# Interface edits in a minibinder against a Desulfococcus response regulator receiver protein

The target is a response regulator receiver protein from Desulfococcus, possibly a single domain of it. Its binding site is a patch of helices and loops in which nonpolar side chains lie among glutamates, a lysine and a serine. All structures here are models, and every binding outcome is predicted from them rather than measured.

Target sequence: MMSGSTSRESGVSCILVVEDNDQLRKTLCEVLAENLSGVAVVAASSCEEAVARIFRSVPDVIITDIHLPGKSGLVLTEKVKAQYPCLPVIIHTQYTLPEYREAAEALGADLFLVKGKIQLNRLCRLIGGFLD

Starting minibinder, 87 residues: DPDERYRIFRAPGYDPVFVLVRRRDGVLRVVFVDLEPGAPPPFSVDVPASAGPRAAADAFLAALRRRTDLPNPEAIAEQALRELRRL

The two are predicted to dock like this:
């Protein structure tokens, strides 16, 4: 009872993947589940869905695209950091212009990763580093 | 993290628009990011910090008018000025 009052107990970590592209979302979830032990991977296709999932169960790390239907991954980052300042948020996006990174960092993003410039194995290792 | 020499805000009435104002290494920088589908690319303006917050806000307003179709760029630039003065 007391040991379960804050975050998940050791042995199972939760990763929330927020990505509106169905094929990429599926691939990311599969790669993470295959390459990281003791993880549960859940997904959302929008900022609003992500917020609802976080409300039900706070993940240990969030990976989000900036471009989402409705509100952006930057709005998601802002909302998450306002309530959970220490919850890691990783941006994984096709946007390369430095202004996107500057805004994300100012909102509290913990990493900014460009799609296609990072190998999926390295992505898994970086995410795993936030879970240890 | 460096000193708290930056502020970021959502433009009032423009939910997907973020504006970052920053003072670093003798430079005032204003960054504009609009994530609405079809929005123009993000941009930034830099002025020497010695030129002051008004100069940075004026440069930002000129860039807003040149690069965006926003209906009230003056209100956004005035909020940027207020935030620049708080750095």

The binder meets the site with four strands and their loops. Its I8, F18 and L35 cover nonpolar surface that includes target L74 and L107. Salt bridges join binder R10 to target E78, binder D15 to target K71, and binder R22 and R29 to target E102. Each mutant is made from, and compared with, the best design so far, called the template.

## I8M, R10S and S44I

After I8M, R10S and S44I, predicted affinity is far lower. In the template, I8 rests against target A103, A106 and L107, R10 pairs with target E78, and S44 hydrogen-bonds to target E99. The mutant cannot be placed reliably, so its contacts are unknown. Serine may be too short to reach target E78, and isoleucine has no hydroxyl to offer target E99. The edits are dropped.

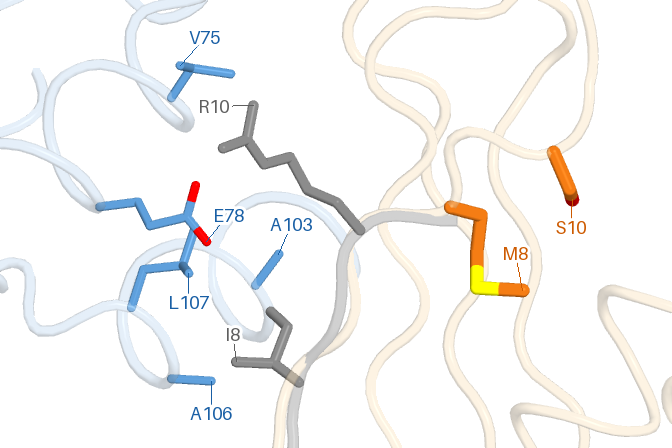
Binder edits I8M and R10S, overlaid on the template's pose near target E78, A103, A106 and L107, with old side chains in gray, new ones in orange and target residues in blue. Each close-up shows one of several predicted models, with close polar atoms joined by dashes; the text goes by what most predictions agree on, which may be fewer bonds.

## Y6W, R22Y and L35Y

If Y6W, R22Y and L35Y are introduced, binding is expected to weaken greatly. Template Y6 touches target A106, R22 pairs with target E102, and the loop residue L35 nestles among target I66, S72, L74 and Y100. No dependable complex emerges for the mutant. Added bulk and the lost positive charge are both plausible causes, and the template stands.

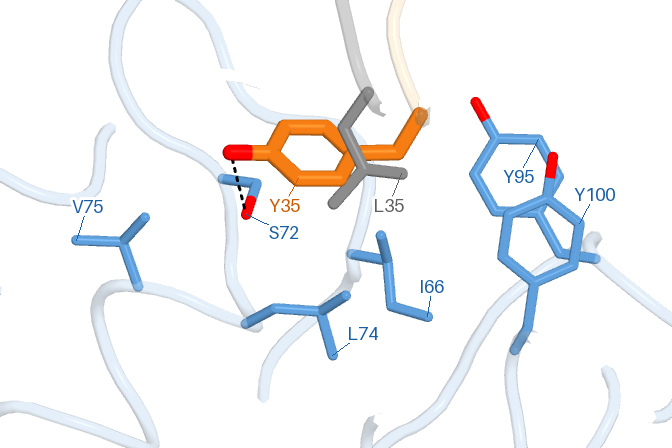
Binder edit L35Y among target I66, S72, L74 and Y100.

## Y6F and D15E

The Y6F/D15E mutant is predicted to bind about as strongly as the template. Binder F6 still touches target A106, and binder E15 keeps the loop's salt bridge to target K71. Binder R10 no longer lies near the like charge of that lysine, with no evident net gain. The tyrosine hydroxyl seems dispensable and the longer acid tolerated, but neither edit is kept.

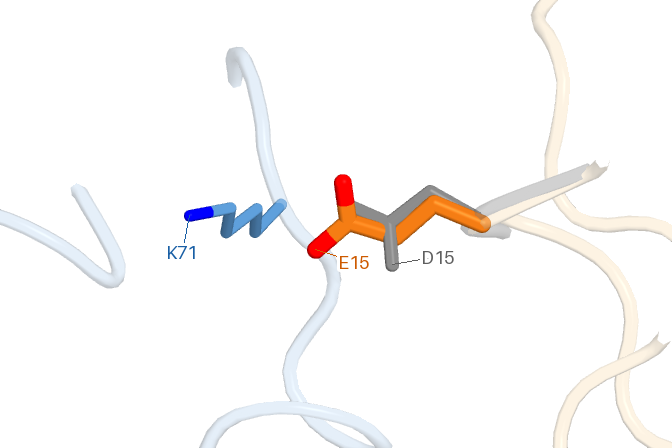
Binder edit D15E beside target K71.

## R10K, V33M and P42F

The main point about R10K, V33M and P42F is that they sharply weaken the modeled interaction. Template V33 and P42 both lie against target E99 and Y100, and P42 also reaches target L97. Larger side chains may crowd this region, and lysine may not reproduce arginine's pairing with target E78. The mutant's position is too uncertain to check either idea, and it is set aside.

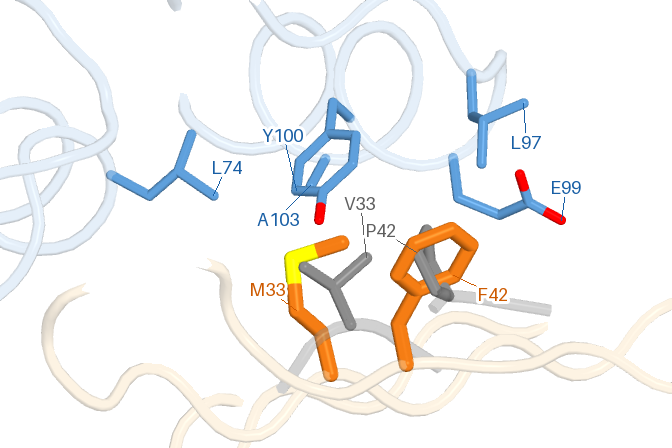
Binder edits V33M and P42F near target L97, E99, Y100 and A103.

## R10Q, L20W and R29M

R10Q, L20W and R29M make predicted binding much weaker. They remove the charges that pair with target E78 and, from strand 3, with target E102. They also put a large indole where binder L20 fits against target E102 and A106. With no trustworthy model of the bound mutant, charge loss and crowding cannot be separated. The template is unchanged.

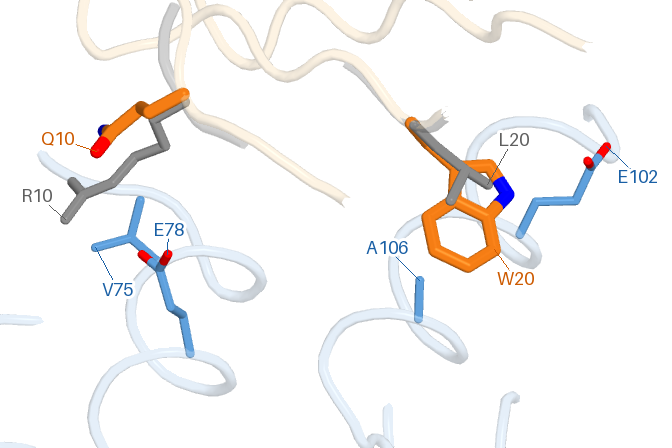
Binder edits R10Q and L20W, overlaid on the template's pose near target V75, E78, E102 and A106.

## D15Q, R22L and V31I

After D15Q, R22L and V31I, computed affinity is much lower. Neutral side chains cannot sustain the salt bridges from binder D15 to target K71 and from binder R22 to target E102. V31I also enlarges a residue that lies against target E99. The mutant's binding mode is unresolved, so the lost charges are only a likely explanation. None of the edits is retained.

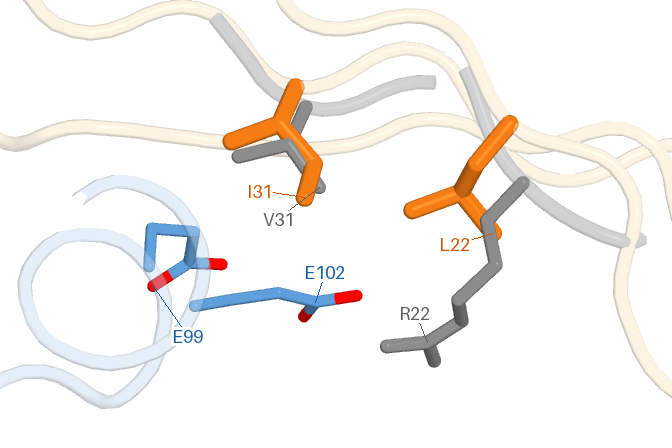
Binder edits V31I and R22L beside target E99 and E102.

## F18L, R29G and L35F

If F18L, R29G and L35F are introduced, binding is predicted to weaken severely. Template F18, on strand 2, spans target L74, V75 and L107, a surface that leucine may cover less well. R29G removes a salt bridge to target E102 and could loosen strand 3, while L35F puts a rigid ring in place of a well-packed leucine. The modeling settles on no clear arrangement, and the mutant is discarded.

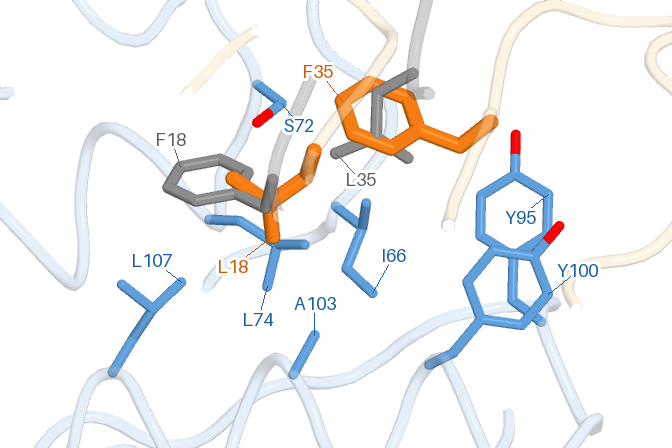
Binder edits L35F and F18L near target I66, L74, Y100 and L107.

## R10K, F43R and S44N

The R10K/F43R/S44N mutant is expected to bind far less strongly. On strand 4 of the template, F43 only grazes target E99, whereas S44 hydrogen-bonds to it. The new contacts cannot be assigned with confidence. Keeping a positive charge at binder position 10 and adding another near target E99 is evidently not enough in this combination, so the template stays.

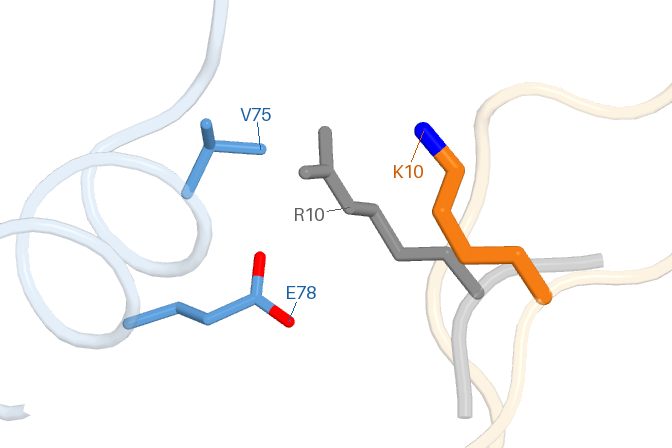
Binder edit R10K, overlaid on the template's pose near target V75 and E78.

## V27I and L35D

The net effect of V27I and L35D is to weaken the predicted interaction. Binder position 27 makes no lasting target contact in either form. Binder D35 hydrogen-bonds to target S72 but gives up leucine's packing against target I66, L74 and Y100. That loss probably outweighs both the hydrogen bond and a new contact between binder F18 and target E78. Both edits are dropped.

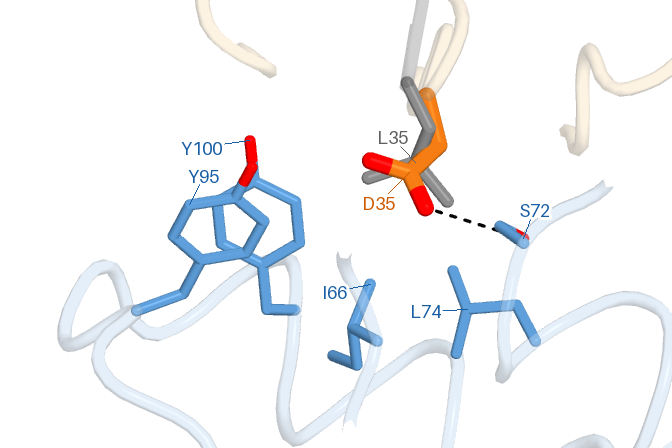
Binder edit L35D among target I66, S72, L74 and Y100.

## F18Y, F43I and S44P

F18Y, F43I and S44P make modeled binding far weaker. Binder Y18 keeps the ring's packing and adds hydrogen bonds to target E78 and the backbone of target V75, while binder R29 gains a salt bridge to target E99. However, binder P44 loses serine's hydrogen bond to that glutamate, and binder I43 has no stable contact.

Packing also disappears between binder L20 and target A106, binder V33 and target E99, and binder P42 and target L97. Proline, which lacks a backbone NH, may distort strand 4 and shift the sheet, although the other edits could contribute. The mutant is not kept.

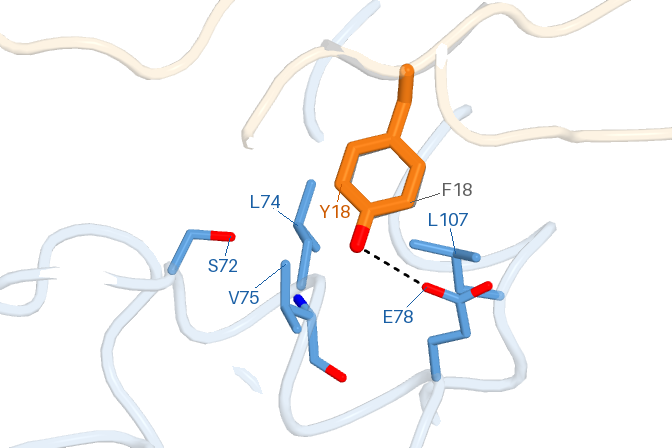
Binder edit F18Y near target L74, V75, E78 and L107.

## P40R and F43W

After P40R and F43W, predicted affinity is far lower. Template P40 and F43 have little or no contact with the target, and neither replacement engages it steadily. Yet binder S44 loses its hydrogen bond to target E99, and binder L20 leaves target A106. The effect therefore seems indirect, perhaps through a shift of the loop and strand 4. The template is retained.

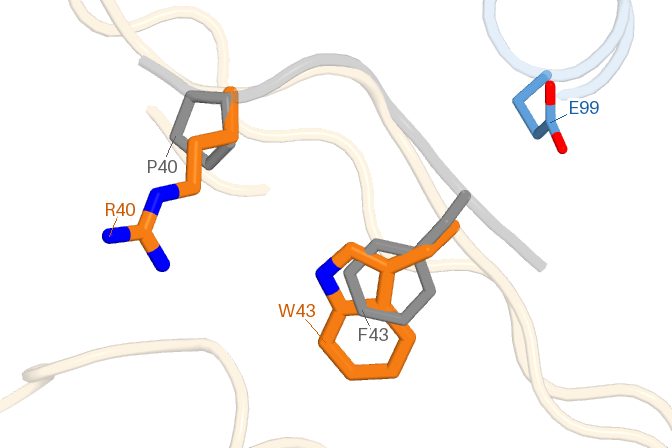
Binder edits F43W and P40R, shown with target E99.

## R10H and E83N

If R10H and E83N are introduced, binding is predicted to improve. Binder H10 trades arginine's salt bridge with target E78 for a hydrogen bond and close packing, and binder F18 also comes to touch that glutamate. A compact, mostly neutral histidine may suit a position where arginine lies near the positive target K71. Binder position 83, on helix 2, has no persistent target contact, which makes R10H the likelier cause without isolating it. Both edits enter the template.

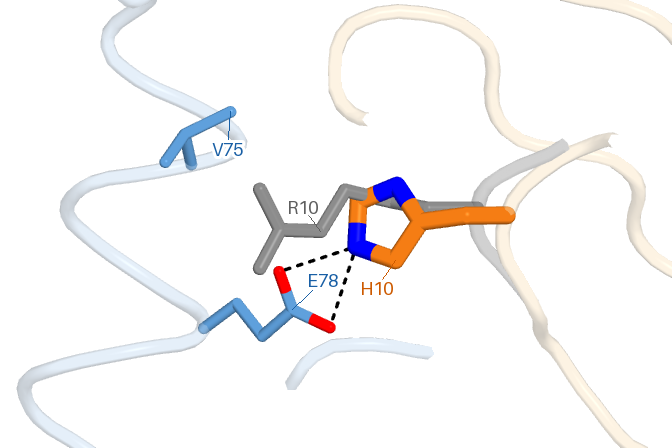
Binder edit R10H beside target V75 and E78.

## I8Q and V31A

The I8Q/V31A mutant is computed to bind much less strongly. I8Q turns a polar amide toward the nonpolar target A103, A106 and L107, and V31A trims the side chain that meets target E99. Poorer packing is a reasonable inference, though no reliable bound structure is available to support it. The edits are discarded.

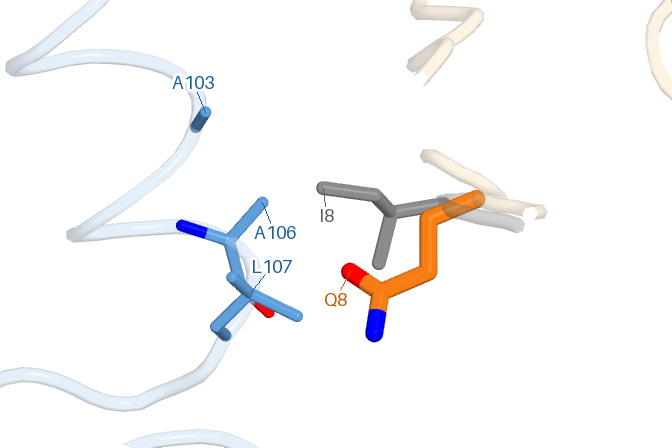
Binder edit I8Q, overlaid on the template's pose near target A103, A106 and L107.

## Y6R, P16D and L28F

The main point about Y6R, P16D and L28F is that they greatly strengthen the modeled interaction. Template P16 has no regular contact, whereas the new D16 hydrogen-bonds to the side chain and backbone of target S72 and lies against target S72 and V75. Binder R6 keeps the contact with target A106 and adds a hydrogen bond to the backbone of target E105.

Binder D15 now also packs against target K71, binder F18 loses its contact with target E78, and binder position 28 stays out of the interface. The new hydrogen bonds plausibly anchor the loop and strand 1, but no single edit can be credited. All three enter the template.

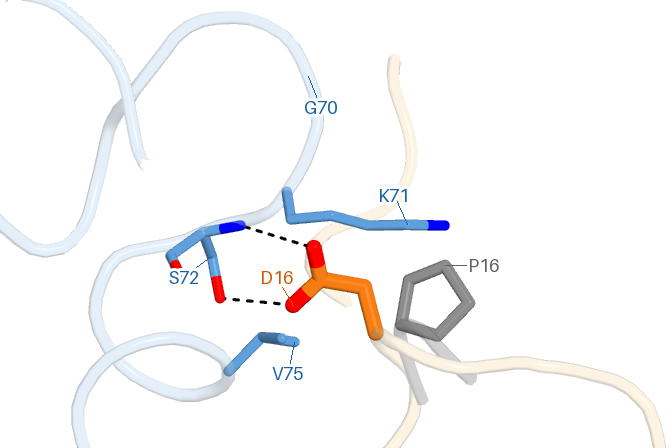
Binder edit P16D near target G70, K71, S72 and V75.

## R6E, R22G and P42L

R6E, R22G and P42L make predicted binding much weaker. Binder E6 loses the hydrogen bond to the backbone of target E105 and only brushes target A106, while binder G22 cannot pair with target E102. Binder L42 keeps proline's contacts with target L97, E99 and Y100. Losing both arginines and adding an acid beside this glutamate-rich helix is thus the likelier cause. The template stands.

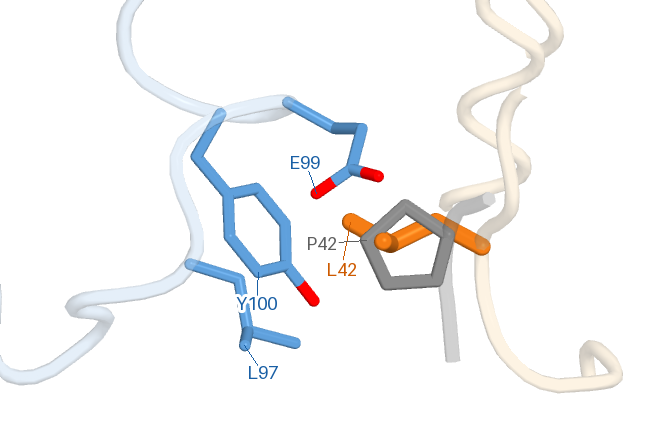
Binder edit P42L beside target L97, E99 and Y100.

## D15E, D16S and L35I

After D15E, D16S and L35I, computed affinity is lower. Binder E15 preserves the salt bridge to target K71, and binder I35 keeps leucine's contacts while adding target H67 and Y100. Binder S16, however, no longer holds target S72 or V75. The shorter, uncharged serine probably cannot replace the carboxylate, and the wider packing does not compensate. The edits are not kept.

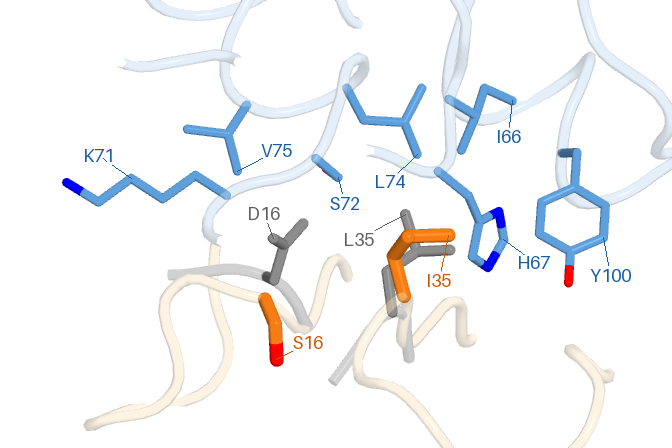
Binder edits L35I and D16S near target I66, H67, S72, V75 and Y100.

## F18Y, V33F and L35Q

If F18Y, V33F and L35Q are introduced, binding is expected to weaken sharply. Binder Y18 adds hydrogen bonds to target E78 and the backbone of target L74 and V75. Binder Q35, however, loses target I66 and L74, and binder F33 exchanges target Y100 for A103. Binder L20 and S44 also stop packing against target A106 and E99, respectively. The bulkier residues may displace the sheet while glutamine leaves nonpolar surface uncovered. The template is unchanged.

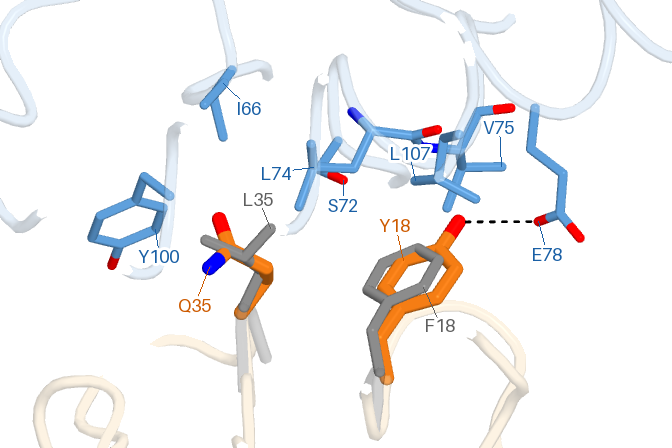
Binder edits F18Y and L35Q near target I66, S72, L74, V75 and E78.

## Combined edits: Y6R, R10H, P16D, L28F and E83N

The best design overall carries these five edits. It is predicted to bind far more strongly than the starting design, and its interface is modeled with confidence.

Final sequence: DPDERRRIFHAPGYDDVFVLVRRRDGVFRVVFVDLEPGAPPPFSVDVPASAGPRAAADAFLAALRRRTDLPNPEAIAEQALRNLRRL

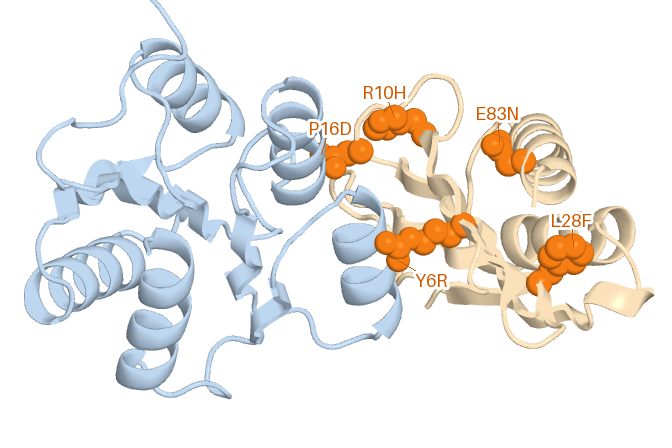
The whole final complex, with the target in pale blue, the binder in pale orange and side chains that differ from the start as orange spheres.

## What this target wants from a binder

The predictions favor a close-fitting nonpolar core: binder I8 against target A103, A106 and L107, binder F18 against target L74, V75 and L107, and an aliphatic residue such as binder L35 against target I66 and L74. Modestly sized binder L20, V31, V33 and P42 complete the packing along target L97 to A106.

Around this core, the predictions favor matched polar partners. Binder arginines at positions 6, 22 and 29 face the target's acidic helix, and binder S44 offers a hydroxyl to target E99. Binder H10 hydrogen-bonds to target E78, an acid at binder position 15 pairs with target K71, and binder D16 grips target S72.

Because every mutant combines edits, the cautions are inferences. The predictions disfavor polar residues at binder positions 8 and 35, large aromatics at 20, 33 and 35, removal of the arginines facing target E102, and changes to binder F43 and S44. They also argue against gaining hydrogen bonds at the expense of packing, a trade seen with L35D and in both mutants containing F18Y.